# Side-chain swaps in a minibinder against a guanylate cyclase domain

The surface covered by this 71-residue minibinder consisted of a short β-strand and the helices and loops around it. It belonged to a guanylate cyclase domain-containing protein from Alphaproteobacteria. All structures and binding effects described here were computed, not measured.

Target sequence: MAVILAADVVGFSRLMEVDEERTHAALNTCNSAIAGLVSKHSGRIFAIAGDSFLAEFASPVEAMRAAIEFQEDVSGRSFDLPEGLQMRFRIGINLGDVIVDGGNLFGDGVNVAVRLEALAEPGGICLSSAVYEQVADSDVKPAANPIKDRPPFRFEVGHRSDQRPASFRH

Starting binder: GPPLPKAIVEKTEVETQDGRMIKAVRFEFELPEPIPIIIADPKPLTKKQAREMAEKFAARIGKEYPIDVRL

This is the structural model for those sequences.
């Protein structure tokens, strides 16, 4: 089983029709941001096709953090797009079975993530219930975190016993 | 000014591309900009369960805040 994140740009064909060069520049900026955030959260991008990304993660918590940070990063950017257009992503996250082939992942776990992505609001995230349950069922530490946005998830993510995507360990 | 909710949980429905309506729970944290989070086809939830879900989820991202549950 793997944690799969799927993302695409809302209305990408329309943006390309209005201004292909500026749309490509905005997309490249977002590609760089998502690559950094996926890596920061111990994930791997395994496919990029146009405006779409697929990534795998070792844990649902890390996938969720990457998705939130990405949406926050994109929403805070000023893209040089005409007519006041903005670039927004939809994100789907699923936990499911995959087939590993040459660094690529296939199967129902990936297909469900793409369908969840299509259900997300612009600038939002859609989770399977399995992903939600994994995030919600982890132990919760008492709140001693400072205001500086350091999430307590750092302690739980640092424990390797919480990284259990079976499909990566076959 | 008036306080804004720190996190909101509400029941909703979403439409699939083939026109089906599925049940969902919409979850939103108060961040510099809101990020709506949809949980597709969740198990049935009581109001107490939904509040507990929101509290656990918020703690996972390193924040404690008031929860406004709309179910």
């Amino acid at each position: 089983m793997a944690v799969i994140l799927a993302a695409d740009v809302v209305g990408f064909s329309r943006l390309m029709e209005v201004d292909e060069e500026r749309t490509h520049a905005a997309l490249n900026t977002c590609n760089s941001a998502i690559a950094g955030l996926v890596s920061k959260h111990s994930g791997r991008i395994f496919a990029i096709a146009g405006d779409s990304f697929l990534a795998e993660f070792a844990s649902p918590v890390e996938a969720m953090r990457a998705a939130i940070e990405f949406q926050e990063d994109v929403s805070g950017r000023s893209f040089d797009l005409p007519e006041g257009l903005q670039m927004r992503f939809r994100i789907g996250i699923n936990l499911g079975d995959v087939i590993v082939d040459g660094g690529n992942l296939f199967g129902d776990g990936v297909n469900v993530a793409v369908r969840l992505e299509a259900l997300a609001e612009p600038g939002g995230i859609c989770l399977s219930s399995a992903v939600y349950e994994q995030v919600a069922d982890s132990d919760v530490k008492p709140a001693a975190n400072p205001i500086k946005d350091r999430p307590p998830f750092r302690f739980e993510v640092g424990h390797r016993s919480d990284q259990r995507p079976a499909s990566f360990r076959h | 000014g008036p306080p804004l909710p720190k996190a909101i949980v509400e029941k909703t429905e979403v439409e699939t591309q083939d026109g089906r309506m599925i049940k969902a729970v919409r979850f939103e944290f108060e961040l510099p900009e809101p990020i709506p989070i949809i949980i597709a086809d969740p198990k049935p939830l009581t109001k107490k369960q939904a509040r507990e879900m929101a509290e656990k989820f918020a703690a996972r991202i390193g924040k404690e805040y008031p929860i406004d549950v709309r179910l």

The binder's third strand paired with the backbone of target Ile125 and Leu127, while its helix lay across target Ile68, Tyr132 and Val135. Each candidate was compared with the parent sequence, meaning the best design up to that point. All swaps were made in the binder.

## The binder helix

The first candidate carried R60M. Arg60, in the binder helix, had packed against target Val135 and Ser138 and hydrogen-bonded to their backbones. Introducing R60M greatly raised the predicted affinity, and this candidate became the parent sequence. The binder shifted, and Met60 settled against target Val61, Met64, Arg65, Ile68 and Val140. A flexible, uncharged side chain probably suited this largely hydrophobic patch better than arginine did.

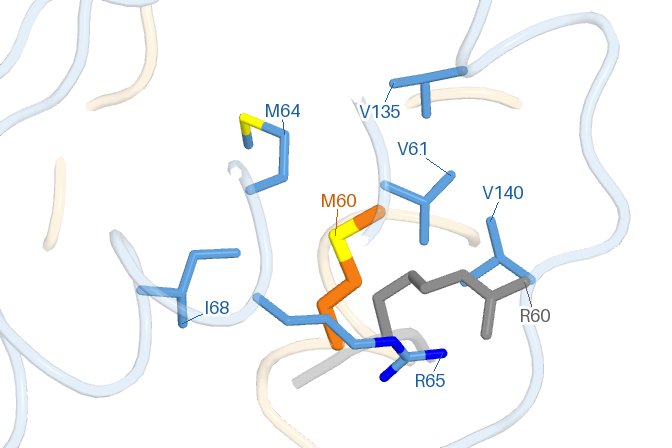
R60M with the old binder laid onto the new pose, showing the old side chain in gray, the new in orange, and target Val61, Met64, Arg65, Ile68, Val135 and Val140 in blue. Dashes in these pictures mark polar contacts in a single prediction; the description keeps to bonds found in a majority of the models.

A59K changed the adjacent helix residue, whose backbone had bonded to that of target Ala143. The prediction: essentially no change in binding, so the parent stayed. Lys59 kept the bond and reached target Val140, a contact that apparently added little.

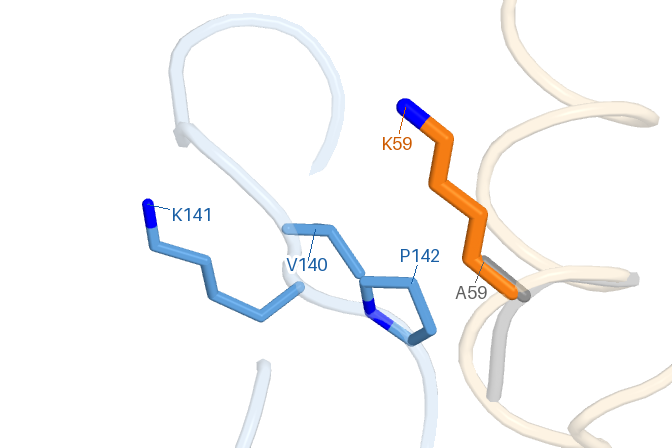
A59K beside target Val140, Lys141 and Pro142.

## The paired strand and its surroundings

I38F was combined with M53K. Ile38, in the binder's third strand, had touched target Glu121 and Cys126, while Met53, in its helix, had covered target Tyr132, Val135 and Ala136. For this pair, predicted binding was far lower, and both swaps were dropped. Phe38 kept the same partners, and Lys53 traded Val135 for salt bridges with target Glu133 and Asp137. Crowding by the ring or partial burial of the charge may have outweighed those bridges.

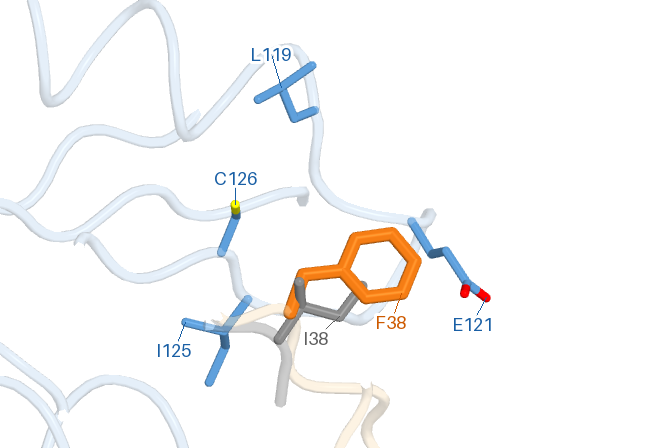
I38F beside target Leu119, Glu121, Ile125 and Cys126.

R26M and I35A came next. Arg26, in the binder's second strand, had formed a salt bridge with target Glu121, and Ile35, in the third, had rested on target Gln71, Glu72 and Ile125. The modelled interface was worse than that of the parent, which was retained. The binder shifted, and both new residues only grazed the target. The lost charge pair, the lost packing or both could have been responsible.

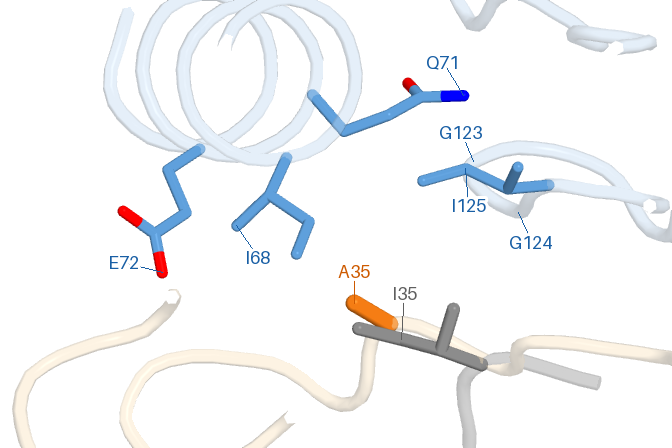
I35A near target Ile68, Gln71, Glu72, Gly123 and Ile125.

Another candidate joined I38L, at the strand position facing target Glu121 and Cys126, to A59K, at the helix position beside target Ala143. Introducing both left the predicted affinity about the same, and the parent stood. Leu38 lost Glu121 but kept Cys126 and the backbone bonds to target Ile125 and Leu127, suggesting that leucine was an adequate substitute. Lys59 again reached target Val140.

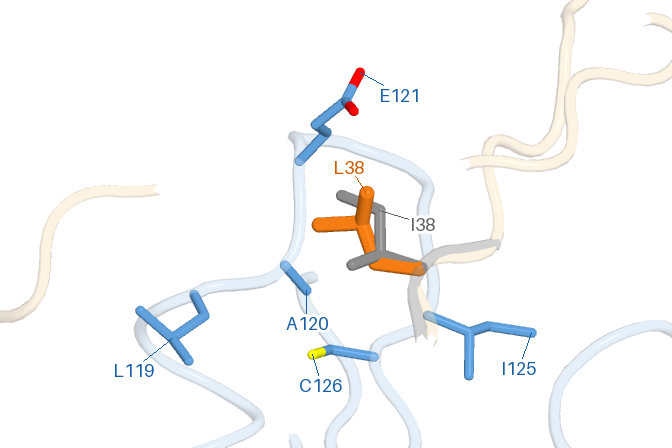
I38L near target Leu119, Glu121, Ile125 and Cys126.

I38L was then paired with P36V. Pro36, in the same binder strand, had touched target Glu121 and Gly124 and bonded to the backbone of target Ile125. The prediction: a better binder, and both swaps entered the parent sequence. Val36 kept the Glu121 contact and the backbone bond, and binder Gln17 reached target Ala118. Since I38L had appeared neutral, P36V was the likelier contributor, although it was never tried alone. Valine generally fits a β-strand better than proline.

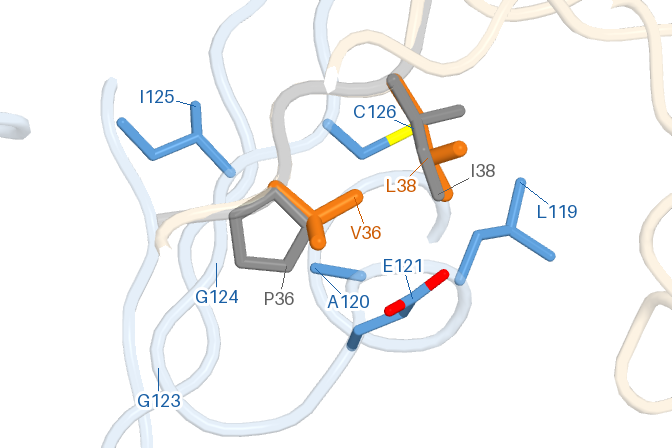
P36V and I38L along target Glu121, Gly124, Ile125 and Cys126.

## Where strand and helix meet the target helices

I61F enlarged a binder helix residue that had leaned on target Ile68. For I61F, computed binding was steady, and the swap was not kept. Phe61 touched target Glu72 as well as Ile68, but a ring probably gained little from an acidic neighbor.

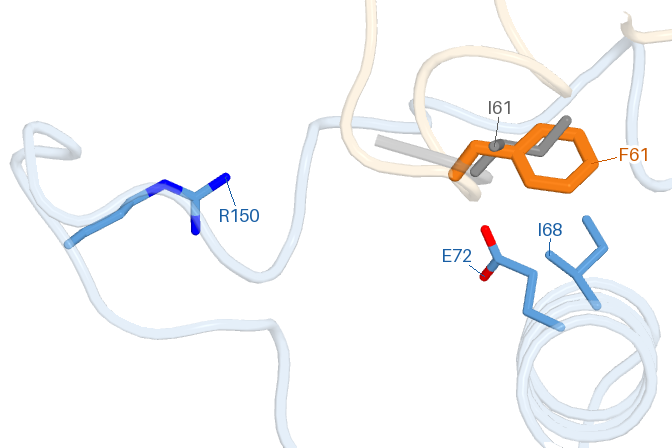
I61F near target Ile68, Glu72 and Arg150.

I37E was tried with A59S. Ile37, in the binder's third strand, had nestled among target Met64, Ile125 and Leu127, while helix residue Ala59 had bonded to target Ala143. The predicted interface was far worse than the parent's, and the candidate was discarded. The binder moved, and Glu37 retained only Ile125, whereas Ser59 kept its backbone bond. A carboxylate in a hydrophobic cluster was a plausible cause, though the swaps were not separated.

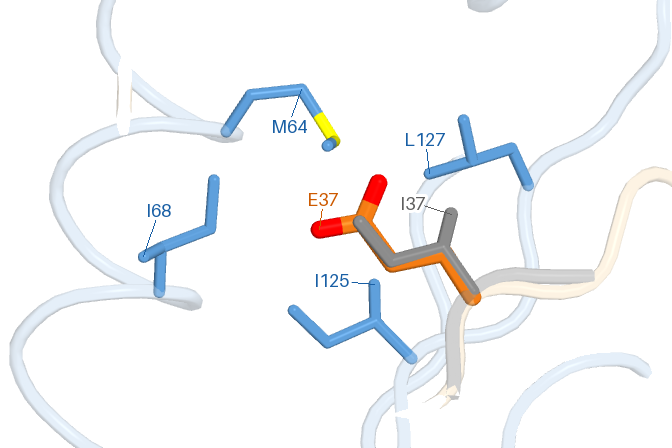
I37E among target Met64, Ile68, Ile125 and Leu127.

K56R altered a binder helix lysine that had touched target Val140 and hydrogen-bonded to the backbones of target Val135, Ala136 and Ser138. Introducing K56R roughly preserved the predicted affinity, and the parent kept lysine. Arg56 bonded only to Ala136, so the full network was perhaps dispensable.

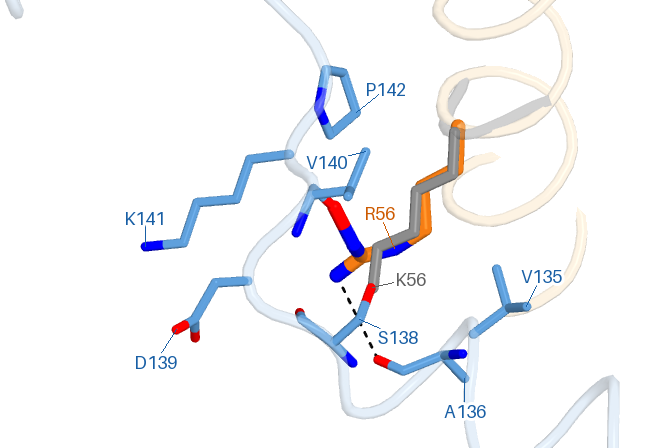
K56R beside target Val135, Ala136, Ser138 and Val140.

## The rim and the central face

P66E lay in the binder's fourth strand, where proline had made no lasting contact with the target. The prediction: a better binder, which became the parent sequence. Glu66 made no lasting contact either, so the interface contacts did not explain the gain. An effect on the binder's own fold or charge was possible.

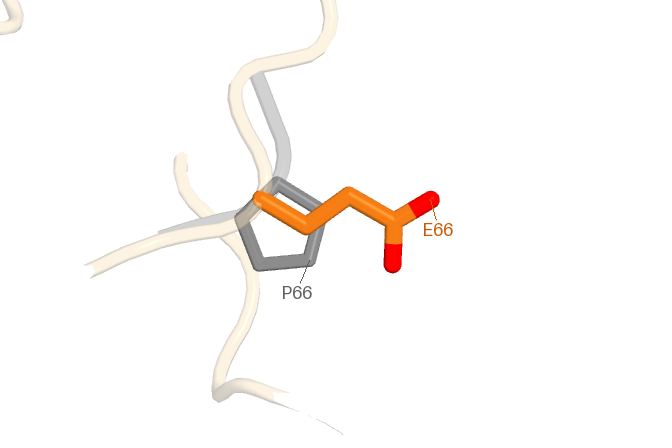
P66E, with no target residue close enough to be drawn.

F57L removed a ring from the binder helix that had lain against target Met64 and Leu127. For F57L, predicted binding held steady, and the parent was unchanged. Leu57 only brushed Met64, but binder Ile37 gained contact with target Ile68, which may have compensated.

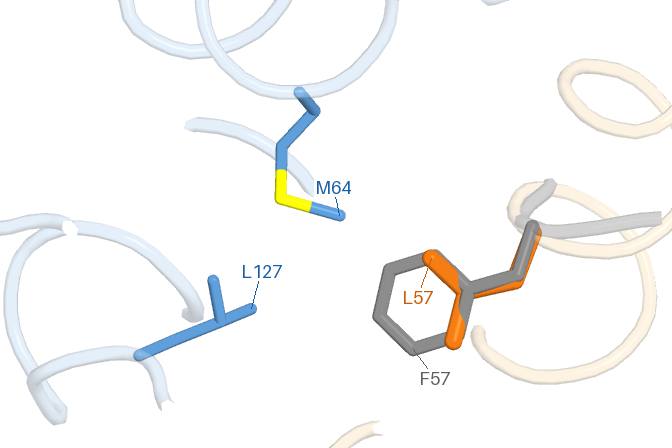
F57L beside target Met64 and Leu127.

E33W was combined with I39D. Binder loop residue Glu33 had touched target Ser75 and formed a salt bridge with target Arg88, while Ile39, in the third strand, had rested on target Tyr132. The computed interface was worse than the parent's, and neither swap was kept. Trp33 still met Ser75 and Asp39 still met Tyr132, but the bridge was gone. That loss, or placing a charge against an aromatic ring, could have accounted for the decline.

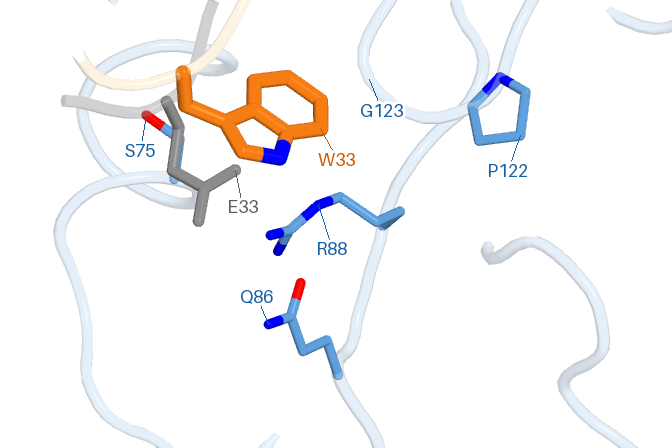
E33W near target Ser75, Gln86 and Arg88.

A40L enlarged a residue of the binder's third strand that had paired with the backbone of target Leu127. Introducing A40L left the expected affinity about level, so alanine stayed. Leu40 kept the bond and reached target Leu116 and Leu119. The contacts did not reveal why this extra packing brought no benefit.

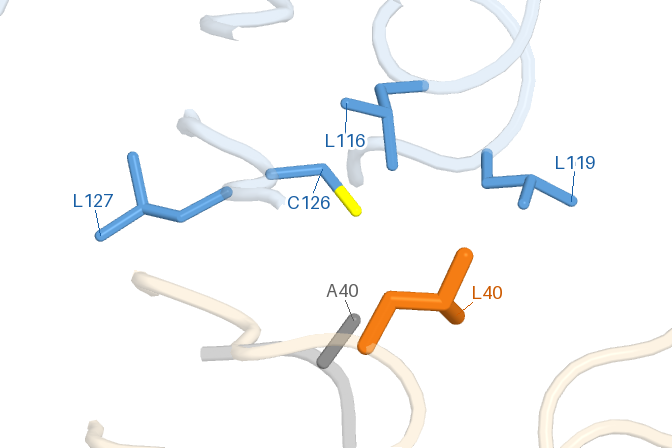
A40L beside target Leu116, Leu119, Cys126 and Leu127.

## The binder's loops and helix face

G1M changed the binder's N-terminal residue, which had no stable partner on the target. The prediction: no appreciable change in binding, and the parent remained. Met1 found no stable partner either, which probably explained the result.

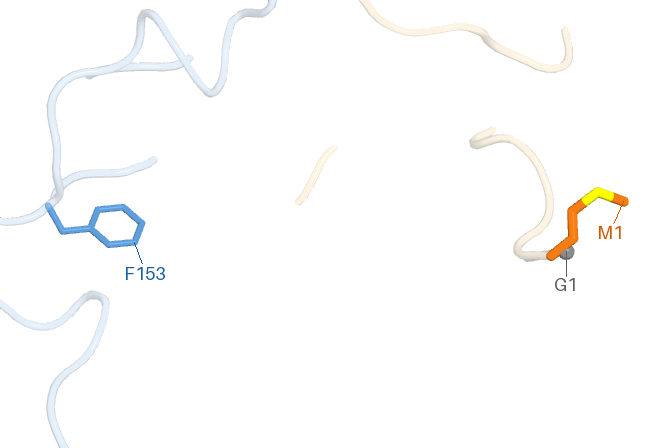
G1M with target Phe153.

L31S was paired with F57S. Binder loop residue Leu31 had skimmed target Glu72, and helix residue Phe57 had packed against target Met64 and Leu127. For this pair, modelled binding was steady, and neither swap was adopted. Ser31 made no lasting contact, Ser57 only grazed target Met64 and Ile68, and binder Met53 now reached Met64. As with F57L, the ring appeared dispensable.

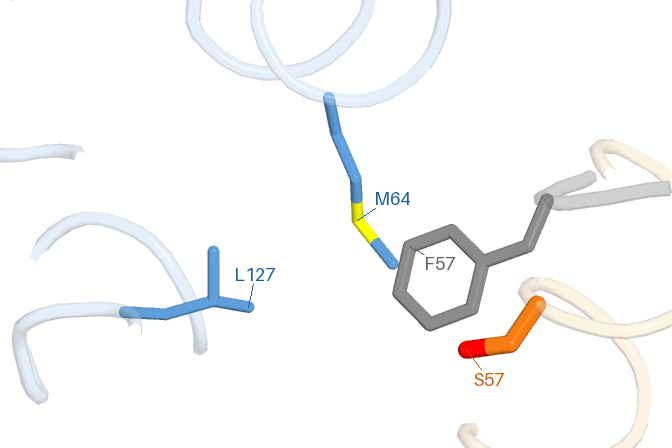
F57S beside target Met64 and Leu127.

A59V came with G62N. In this parent, binder helix residue Ala59 had lightly touched target Val140, Lys141 and Ala143, while binder loop residue Gly62 had no steady partner. The predicted interface was about equal to that of the parent, which was kept. Val59 packed against target Val140, Lys141 and Pro142, and Asn62 stayed free of the target. As with Lys59, added contact with this target loop seemed to matter little.

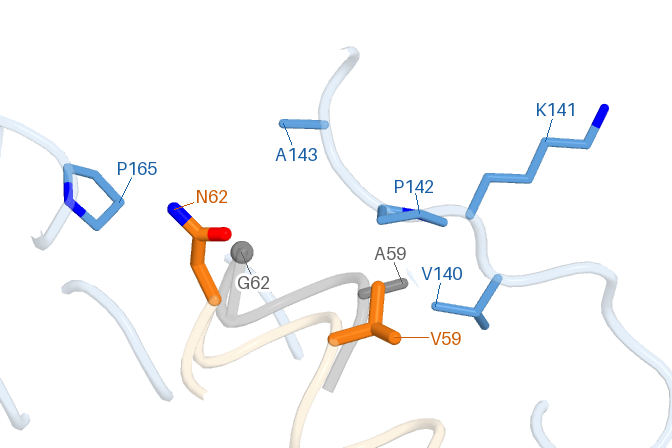
A59V and G62N near target Val140, Lys141, Pro142 and Ala143.

## The whole interface

The best design carried P36V, I38L, R60M and P66E, and was predicted to bind far better than the starting binder.

Final sequence: GPPLPKAIVEKTEVETQDGRMIKAVRFEFELPEPIVILIADPKPLTKKQAREMAEKFAAMIGKEYEIDVRL

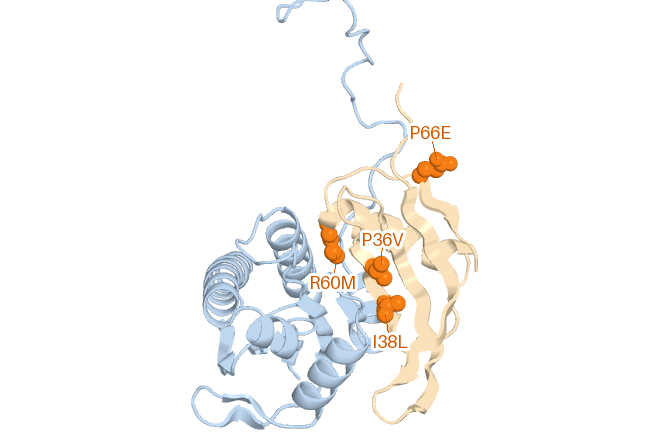
The final complex, with the target in pale blue, the binder in pale orange, and the side chains changed by P36V, I38L, R60M and P66E as orange spheres.

The predictions favored a binder strand paired with target Ile125 and Leu127 and lined with aliphatic side chains: Val36, Ile37 toward target Met64, leucine or isoleucine at 38, and Ile39 against target Tyr132. In the binder helix, they strongly favored methionine over arginine at 60, facing the hydrophobic patch around target Met64 and Ile68. Away from the interface, they preferred glutamate to proline at 66.

Evidence from paired swaps, which was less specific, supported keeping binder Ile35 and Met53, along with the salt bridges from binder Arg26 and Glu33 to target Glu121 and Arg88. It argued against charges at binder positions 37, 39 and 53, and possibly against a ring at 38. Binder positions 40, 56, 57, 59 and 61 accepted substitutions, but larger side chains there brought no predicted gain.